Nanobody substitutions against a RelE/ParE family toxin

The target is a type II toxin-antitoxin system RelE/ParE family toxin from the Terrabacteria group.

Target sequence: MASYRVSVDRQARKEIRRLPGDMRQRVIRILRALEKKPRPHTGHLLDTAKAGIELDAGVDLYRIRMESWRIVYVIEDEWELITVPAIRKRPPYQYEDLEGLMGRV

Starting nanobody, numbered sequentially along the chain: QVQLVETGGGLVQPGGSLRLSCTASGFTFGNFIMNWVRQAPGKGLEWLSGIGFGRGKTYYADSVKGRFTISRDNAKNTLYLQMNSLQPDDTAVYFCARDFIGLGLGSIDYWGQGTQVTVSS

This is the structural model for those sequences.
């Protein structure tokens, strides 16, 4: 049975620490569930080609909504790895800094 | 069953050194962030140090930076804490802890039983 490793980047950790305690606990529960189900029904695959971002094969960018917040994460199936570069607040905005956080900018 | 077992505690004179070990079982040790946490008599939990995946990046509380060194040996499923220049204020039970996402105390999901360190003349 595959179990994905969840890695939360420094910026995303800062954002999680700033959340109210119950919201922070909800984020932790969501991330824990991703270990076994990286693509939950509540998640949305982001169209990175439409945003002008190219990802390697087997790499997906996903978003889960949590009230006014969004958990943005990258799935790399080859490594069984989930990376959380960002927690973002509504309304929708561009994810241009995501490539910089992943070392592509 | 996740288990964390600390060893290496004991009585030491001020200025002395100790090396704590934590043997892990029941999970893939190299895939997890690990922490050391202590609790002095009558006090709350104090996060001391963390180490990331593999031989990952290390982090220290200001109170121990420069005196304590966290390390890990993933082949032996063992976490270490080298403690130098120990003072009476370092007297505490020391816990090995598994940290899910690197928030320290806020994301620890498993604890060892702890090992007593006593620094006394």
């Amino acid at each position: 049975m595959a179990s994905y490793r969840v890695s939360v980047d420094r910026q995303a950790r800062k954002e999680i620490r700033r959340l109210p305690g119950d919201m922070r606990q909800r984020v932790i529960r969501i991330l824990r569930a991703l270990e076994k189900k990286p693509r939950p029904h509540t998640g949305h695959l982001l169209d990175t080609a439409k945003a002008g971002i190219e990802l390697d094969a087997g790499v997906d960018l996903y978003r889960i909504r949590m009230e006014s917040w969004r958990i943005v994460y990258v799935i790399e199936d080859e490594w069984e790895l989930i990376t959380v570069p960002a927690i973002r607040k509504r309304p929708p905005y561009q994810y241009e800094d995501l490539e910089g956080l992943m070392g592509r900018v | 069953q996740v288990q964390l077992v600390e060893t290496g505690g004991g009585l030491v004179q001020p200025g002395g050194s100790l090396r704590l070990s934590c043997t892990a079982s029941g999970f893939t040790f190299g895939n997890f962030i690990m922490n050391w946490v202590r609790q002095a008599p009558g006090k709350g939990l104090e996060w001391l140090s963390g180490i990331g995946f593999g031989r990952g990046k290390t982090y220290y509380a200001d109170s121990v930076k420069g005196r304590f060194t966290i390390s890990r040996d993933n082949a032996k499923n063992t976490l270490y804490l080298q403690m130098n220049s120990l003072q009476p204020d370092d007297t505490a039970v020391y816990f090995c802890a598994r940290d899910f996402i690197g928030l320290g105390l806020g994301s620890i999901d498993y604890w060892g039983q702890g090992t007593q360190v006593t620094v006394s003349s």

Every structure and every statement about binding here comes from computation, not measurement.

The first step is G52D, in the binder's CDR2. Bearing this substitution, the binder is predicted to bind the target more strongly. The starting design cannot be placed reliably on the target, so the glycine has no contacts to compare. In the variant, D52 forms a salt bridge with target R13, and this pairing of opposite charges probably helps settle the nanobody at one site. The G52D variant becomes the parent sequence.

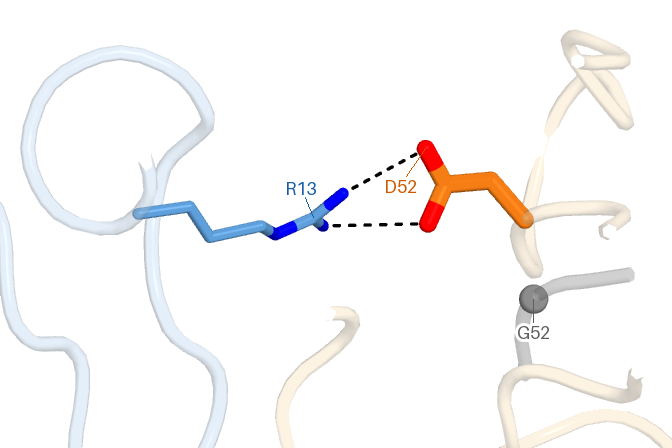
G52D beside target R13, with the old side chain in gray, the new one in orange and the target's residues in blue. These views use one predicted model apiece and draw its polar contacts as dashes; the description keeps to bonds found in a majority of the models.

With G106Y/S107V in CDR3, the binder is expected to hold the target far less firmly. In the parent sequence, G106 brushes target Q25 and I28, and S107 just reaches the same I28. The variant has no dependable placement. Larger side chains may crowd this spot, or the loop may need glycine's flexibility, but the two substitutions cannot be judged separately. Neither is kept.

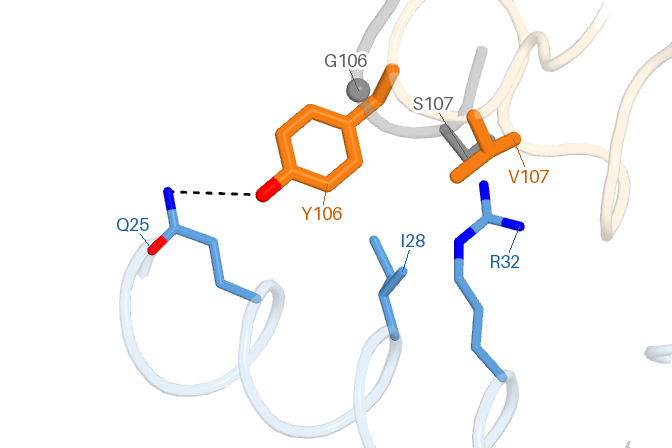
G106Y/S107V with target Q25, I28 and R32.

With L103F/D109N in place, the prediction is that the binder binds far worse. Both positions are in CDR3: L103 lies against target R13, I16, R17, R24 and I28, while D109 rests on target R32 and forms a salt bridge with it. Phenylalanine puts a broad, rigid ring where leucine sits, and asparagine removes the negative charge. Either could explain why the variant finds no convincing binding arrangement. The parent sequence stays.

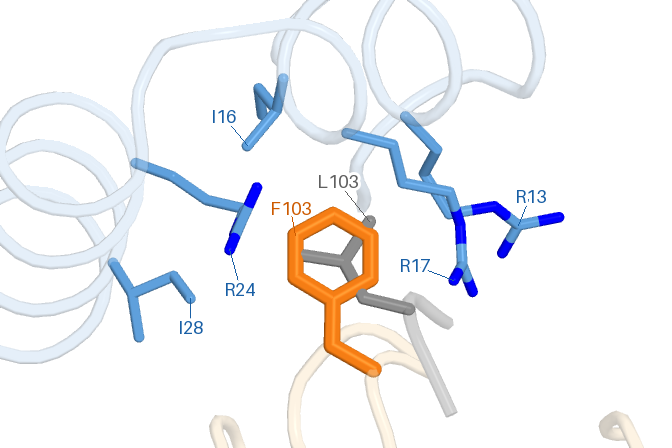
L103F among target R13, I16, R17, R24 and I28.

Bearing R98L, at the base of CDR3, the binder is predicted to bind much less strongly. Binder R98 sits close to target R32, so removing one positive charge might seem helpful, yet the variant loses its well-defined position. The contacts do not explain this, although the arginine may support the shape of its own loop. An apparent repulsion is not sufficient reason to replace a residue, and R98 is retained.

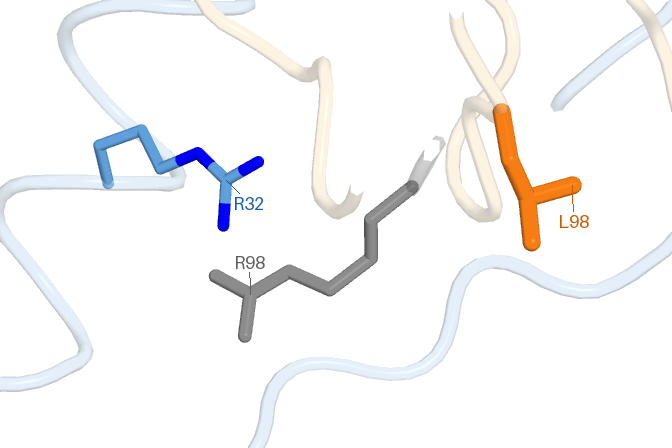
R98L near target R32.

With I101L in CDR3, the modelled binder holds the target far less firmly. In the parent sequence, I101 packs against target V8 and L31 and makes a backbone hydrogen bond to target R13. Leucine is equally large and similarly hydrophobic, but branches one carbon farther from the backbone. No reliable complex emerges with it, which suggests that shape matters here as well as hydrophobicity. The isoleucine stays.

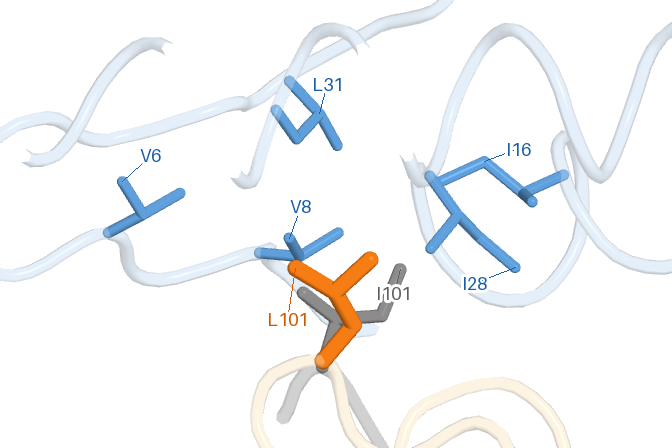
I101L with target V6, V8, I16, I28 and L31.

Once N31D is in place in CDR1, the binder is computed to bind worse. Binder N31 lies against target R5 and shares a backbone hydrogen bond with it. Aspartate could in principle pair with that arginine, but the nanobody sits differently and D31 keeps no consistent contact. A nearby opposite charge does not guarantee a salt bridge. The substitution is dropped.

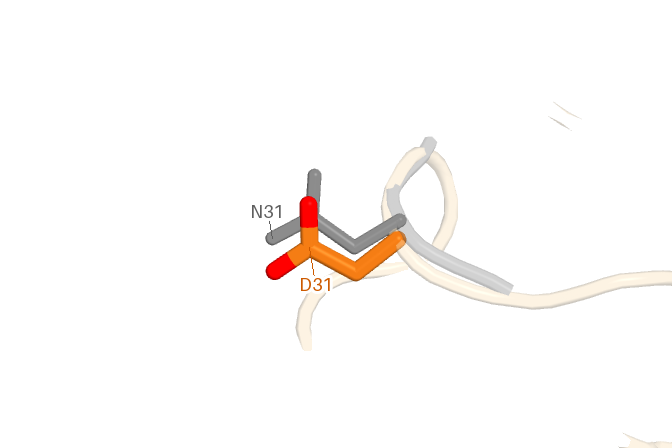
N31D, with the parent binder laid onto the variant's pose and no target residue near enough to draw.

Bearing D52W/G102E, the binder is expected to bind far less strongly. Tryptophan removes the charge that pairs D52 with target R13. In CDR3, glutamate replaces a glycine that makes a backbone hydrogen bond to target R17, where there may be little room for a side chain. The variant's placement is uncertain, and this step cannot divide the blame. The parent sequence is unchanged.

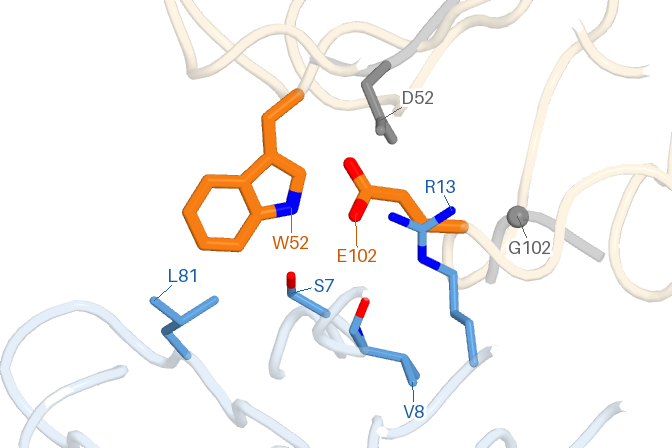
D52W/G102E with target S7, V8, R13 and L81.

With R98N/F100W in CDR3, the binder's predicted hold on the target is much weaker. Binder F100 lies across target V6, I28, L31, R32 and E35, a patch that combines hydrophobic residues with long charged ones. Tryptophan may be too large for it, but the variant also loses R98, whose replacement by leucine is damaging on its own. No trustworthy arrangement is found, and the pair is set aside.

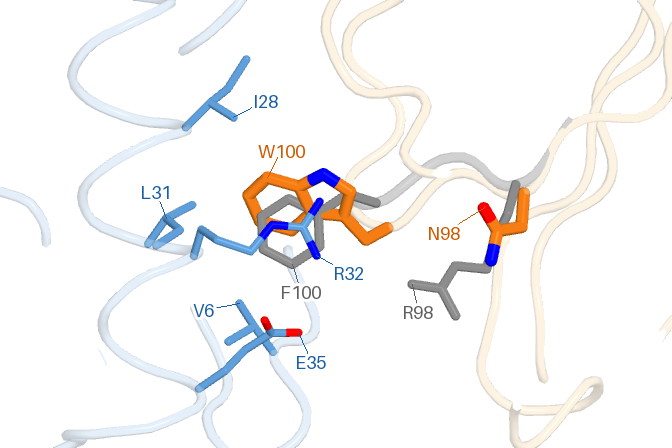
R98N/F100W laid onto the parent's pose, with target V6, I28, L31, R32 and E35.

With K57D/Y59S in place in CDR2, the binder is predicted to bind better. Beforehand, K57 only grazes target R10, and Y59 makes glancing contact with target R10 and R13. Afterwards D57 forms a salt bridge with R10, while S59 has no lasting contact. Exchanging a like charge for an opposite one is a plausible explanation, though neither substitution is tested alone. Both enter the parent sequence, alongside G52D.

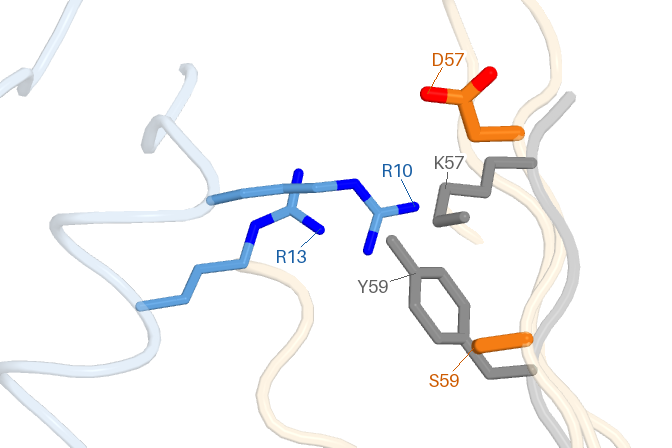
K57D/Y59S with target R10 and R13.

Bearing F100R, the binder is computed to bind far less strongly. The phenylalanine ring covers target V6, I28, L31, R32 and E35, whereas the arginine variant cannot be positioned with confidence. Arginine might have paired with target E35, but it would also bring a positive charge onto hydrophobic side chains and close to target R32. That cost probably dominates, and F100 is kept.

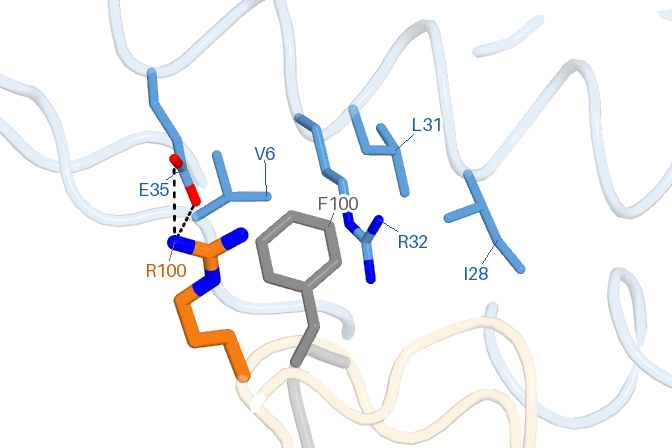
F100R with target V6, I28, L31, R32 and E35.

With F100D/I101L, the binder is expected to hold the target much less firmly. It adopts a different pose, in which D100 leaves the phenylalanine's patch to form salt bridges with target R13 and R17 and a backbone hydrogen bond to target R24. L101 touches target V8, R13 and I16, without isoleucine's contact with target L31 or its backbone hydrogen bond. The new polar contacts apparently do not make up for the lost packing, so neither substitution is carried forward.

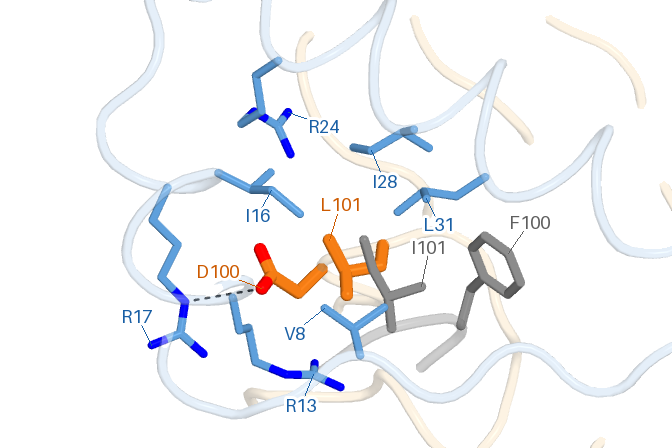
F100D/I101L with target V8, R13, I16, R17, R24, I28 and L31.

Once F53P/D57Y is in place in CDR2, the modelled binder binds better. F53 rests against target R5 and S7, while P53 makes no steady contact. Position 57 trades its salt bridge with target R10 for tyrosine packing on the same residue. The contacts alone do not account for the gain. An aromatic ring can lie favorably along arginine, and proline may stiffen the loop, but neither can be credited separately. The parent sequence now carries G52D/F53P/K57Y/Y59S relative to the start.

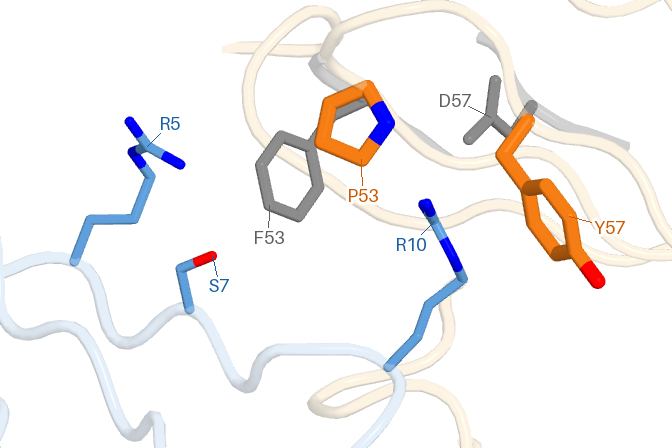
F53P/D57Y with target R5, S7 and R10.

Bearing F100M/D109S, the binder is predicted to bind much less strongly. In the current parent sequence, F100 contacts target V6, L31, R32 and E35, and D109 forms its salt bridge with that same R32. Methionine is hydrophobic but lacks the flat ring, and serine is short and uncharged. Altering both partners of this arginine together may be why no clear placement survives. The pair is discarded.

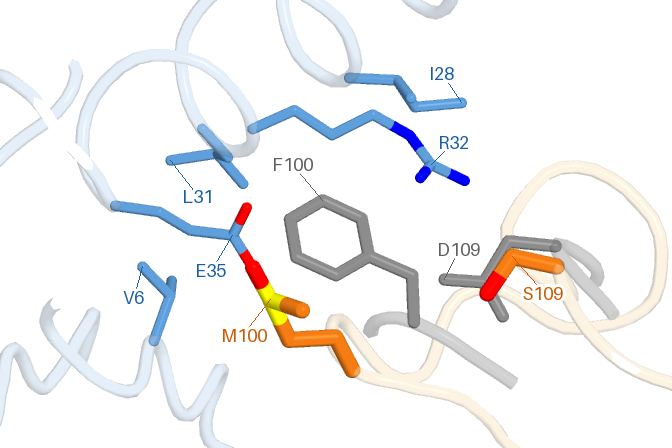
F100M/D109S with target V6, I28, L31, R32 and E35.

With I101L/L103I, the binder is computed to hold the target less firmly. L101 keeps contact with target V8 and L31 and adds target I28, but loses the backbone hydrogen bond to target R13. I103 still touches target R13 and I16, yet no longer reaches R17, R24 or I28. The swap leaves the loop's composition identical, so the loss again points to where each side chain branches. The parent sequence stands.

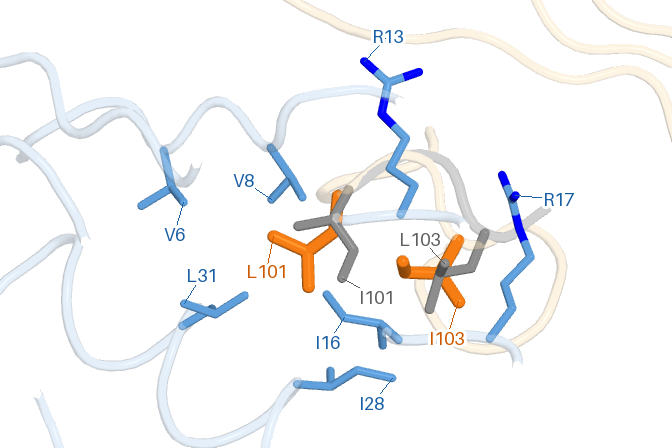
I101L/L103I with target V6, V8, R13, I16, R17, I28 and L31.

With N31W/L103Y in place, the binder is expected to bind far worse. W31 lies against target R5, as the asparagine does. Y103 packs against target R24 and hydrogen bonds to it, but gives up leucine's contacts with target R13, I16, R17 and I28. Binder I101 is also affected, gaining target I28 while losing target L31 and the backbone hydrogen bond to R13. The ring at 103 may displace the loop, although a contribution from W31 cannot be excluded. Neither is kept.

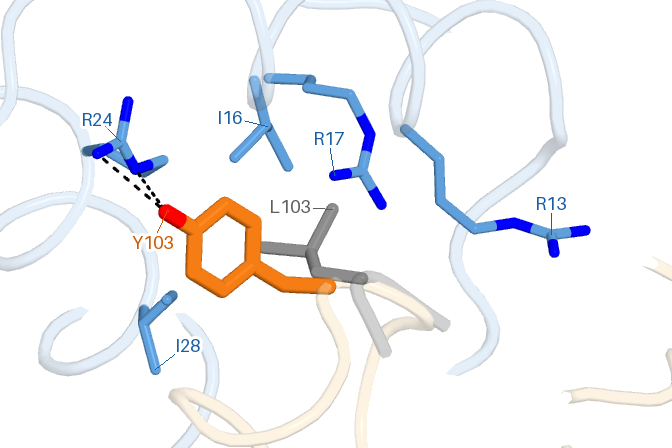
L103Y among target R13, I16, R17, R24 and I28.

Bearing D52E/L103Q, the modelled binder binds far less strongly. The longer E52 forms salt bridges with both target R10 and R13. Q103 hydrogen bonds to the backbone of target R13 and touches target I16 and I28, but lacks leucine's packing along the arginines. Elsewhere, binder I33 gains contact with target R13, and binder I101 picks up target I28 while losing its backbone hydrogen bond. A polar side chain may suit position 103 poorly, though its effect is not isolated. Despite the added interactions, the pair is not retained.

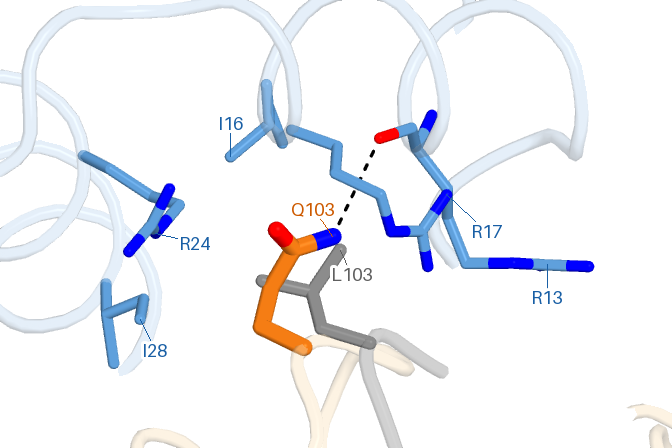
L103Q among target R13, I16, R17, R24 and I28.

With G102E alone, the binder is predicted to hold the target much less firmly. G102 makes a backbone hydrogen bond to target R17, and although glutamate could complement that arginine's charge, the variant has no reliable placement. Here the substitution is harmful even with D52 intact. Glycine probably permits a close approach or a backbone turn that glutamate cannot, and it stays in the parent sequence.

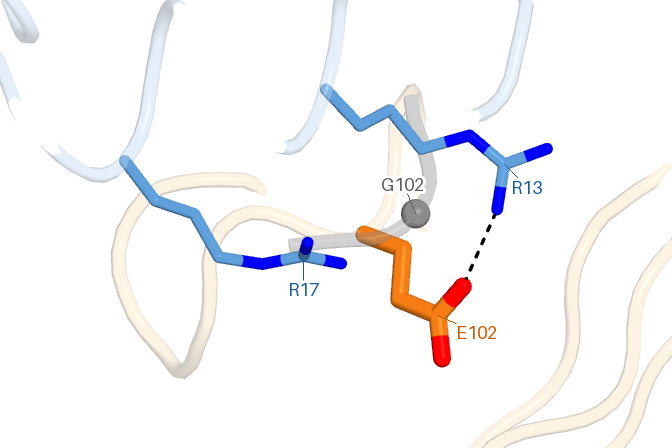
G102E with target R13 and R17.

With I101Y in place, the binder is computed to bind far worse. Y101 keeps contact with target V8 and L31, extends to target V6, I28 and R32, and hydrogen bonds to target E35 and the backbone of R32. However, the backbone hydrogen bond to target R13 disappears, binder F100 loses target V6 and L31, and binder R98 is no longer near target R32. The tyrosine seems to gain its contacts by taking over the phenylalanine's space. The substitution is not kept.

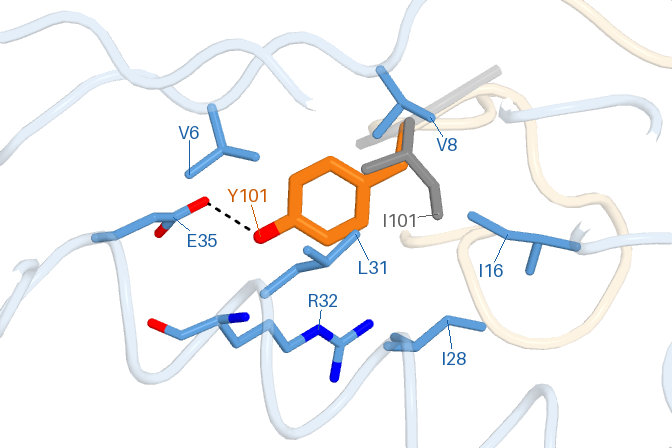
I101Y with target V6, V8, I16, I28, L31, R32 and E35.

The best design overall is the G52D/F53P/K57Y/Y59S variant. It is predicted to bind far better than the start, and its modelled interface is of moderate confidence.

Final sequence: QVQLVETGGGLVQPGGSLRLSCTASGFTFGNFIMNWVRQAPGKGLEWLSGIDPGRGYTSYADSVKGRFTISRDNAKNTLYLQMNSLQPDDTAVYFCARDFIGLGLGSIDYWGQGTQVTVSS

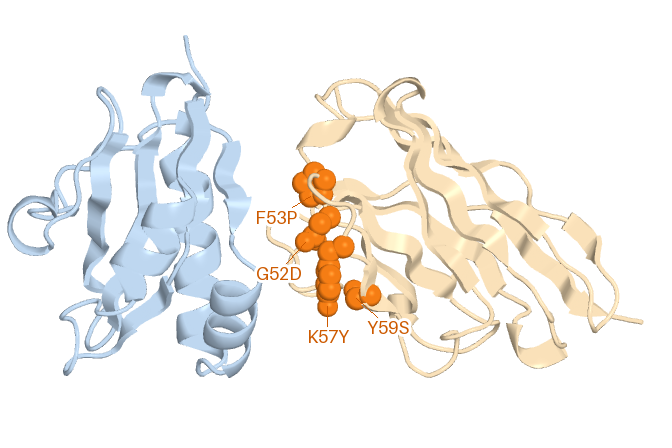
The whole final complex, with the target in pale blue, the binder in pale orange and the side chains that differ from the start as orange spheres.

The predictions favor a binder whose CDR3 fits closely onto the hydrophobic residues lying among this target's arginines. That means phenylalanine at 100 against target V6, L31, R32 and E35, isoleucine at 101 against target V8 and L31, and leucine at 103 against target I16, I28 and the neighboring arginines. Glycine is favored at 102, and backbone hydrogen bonds tie this stretch to target R13 and R17.

Around that core, the predictions favor aspartate at 52 for target R13 and a neutral asparagine at 31 for target R5, with binder R98 left in place despite the like charge nearby. Aspartate at 109 for target R32 is also favored, as is tyrosine at 57 for target R10 in the company of binder P53 and S59, though the evidence for these comes only from paired substitutions.

The predictions disfavor charge at 100 or 102 and altered branching or a ring at 101. Variants with aromatic or polar residues at 103, or more bulk at 106 and 107, also fare poorly. On this arginine-rich surface, added acidic side chains feature in predicted gains only in CDR2, and extra salt bridges or hydrogen bonds do not rescue a variant whose CDR3 packing is disturbed.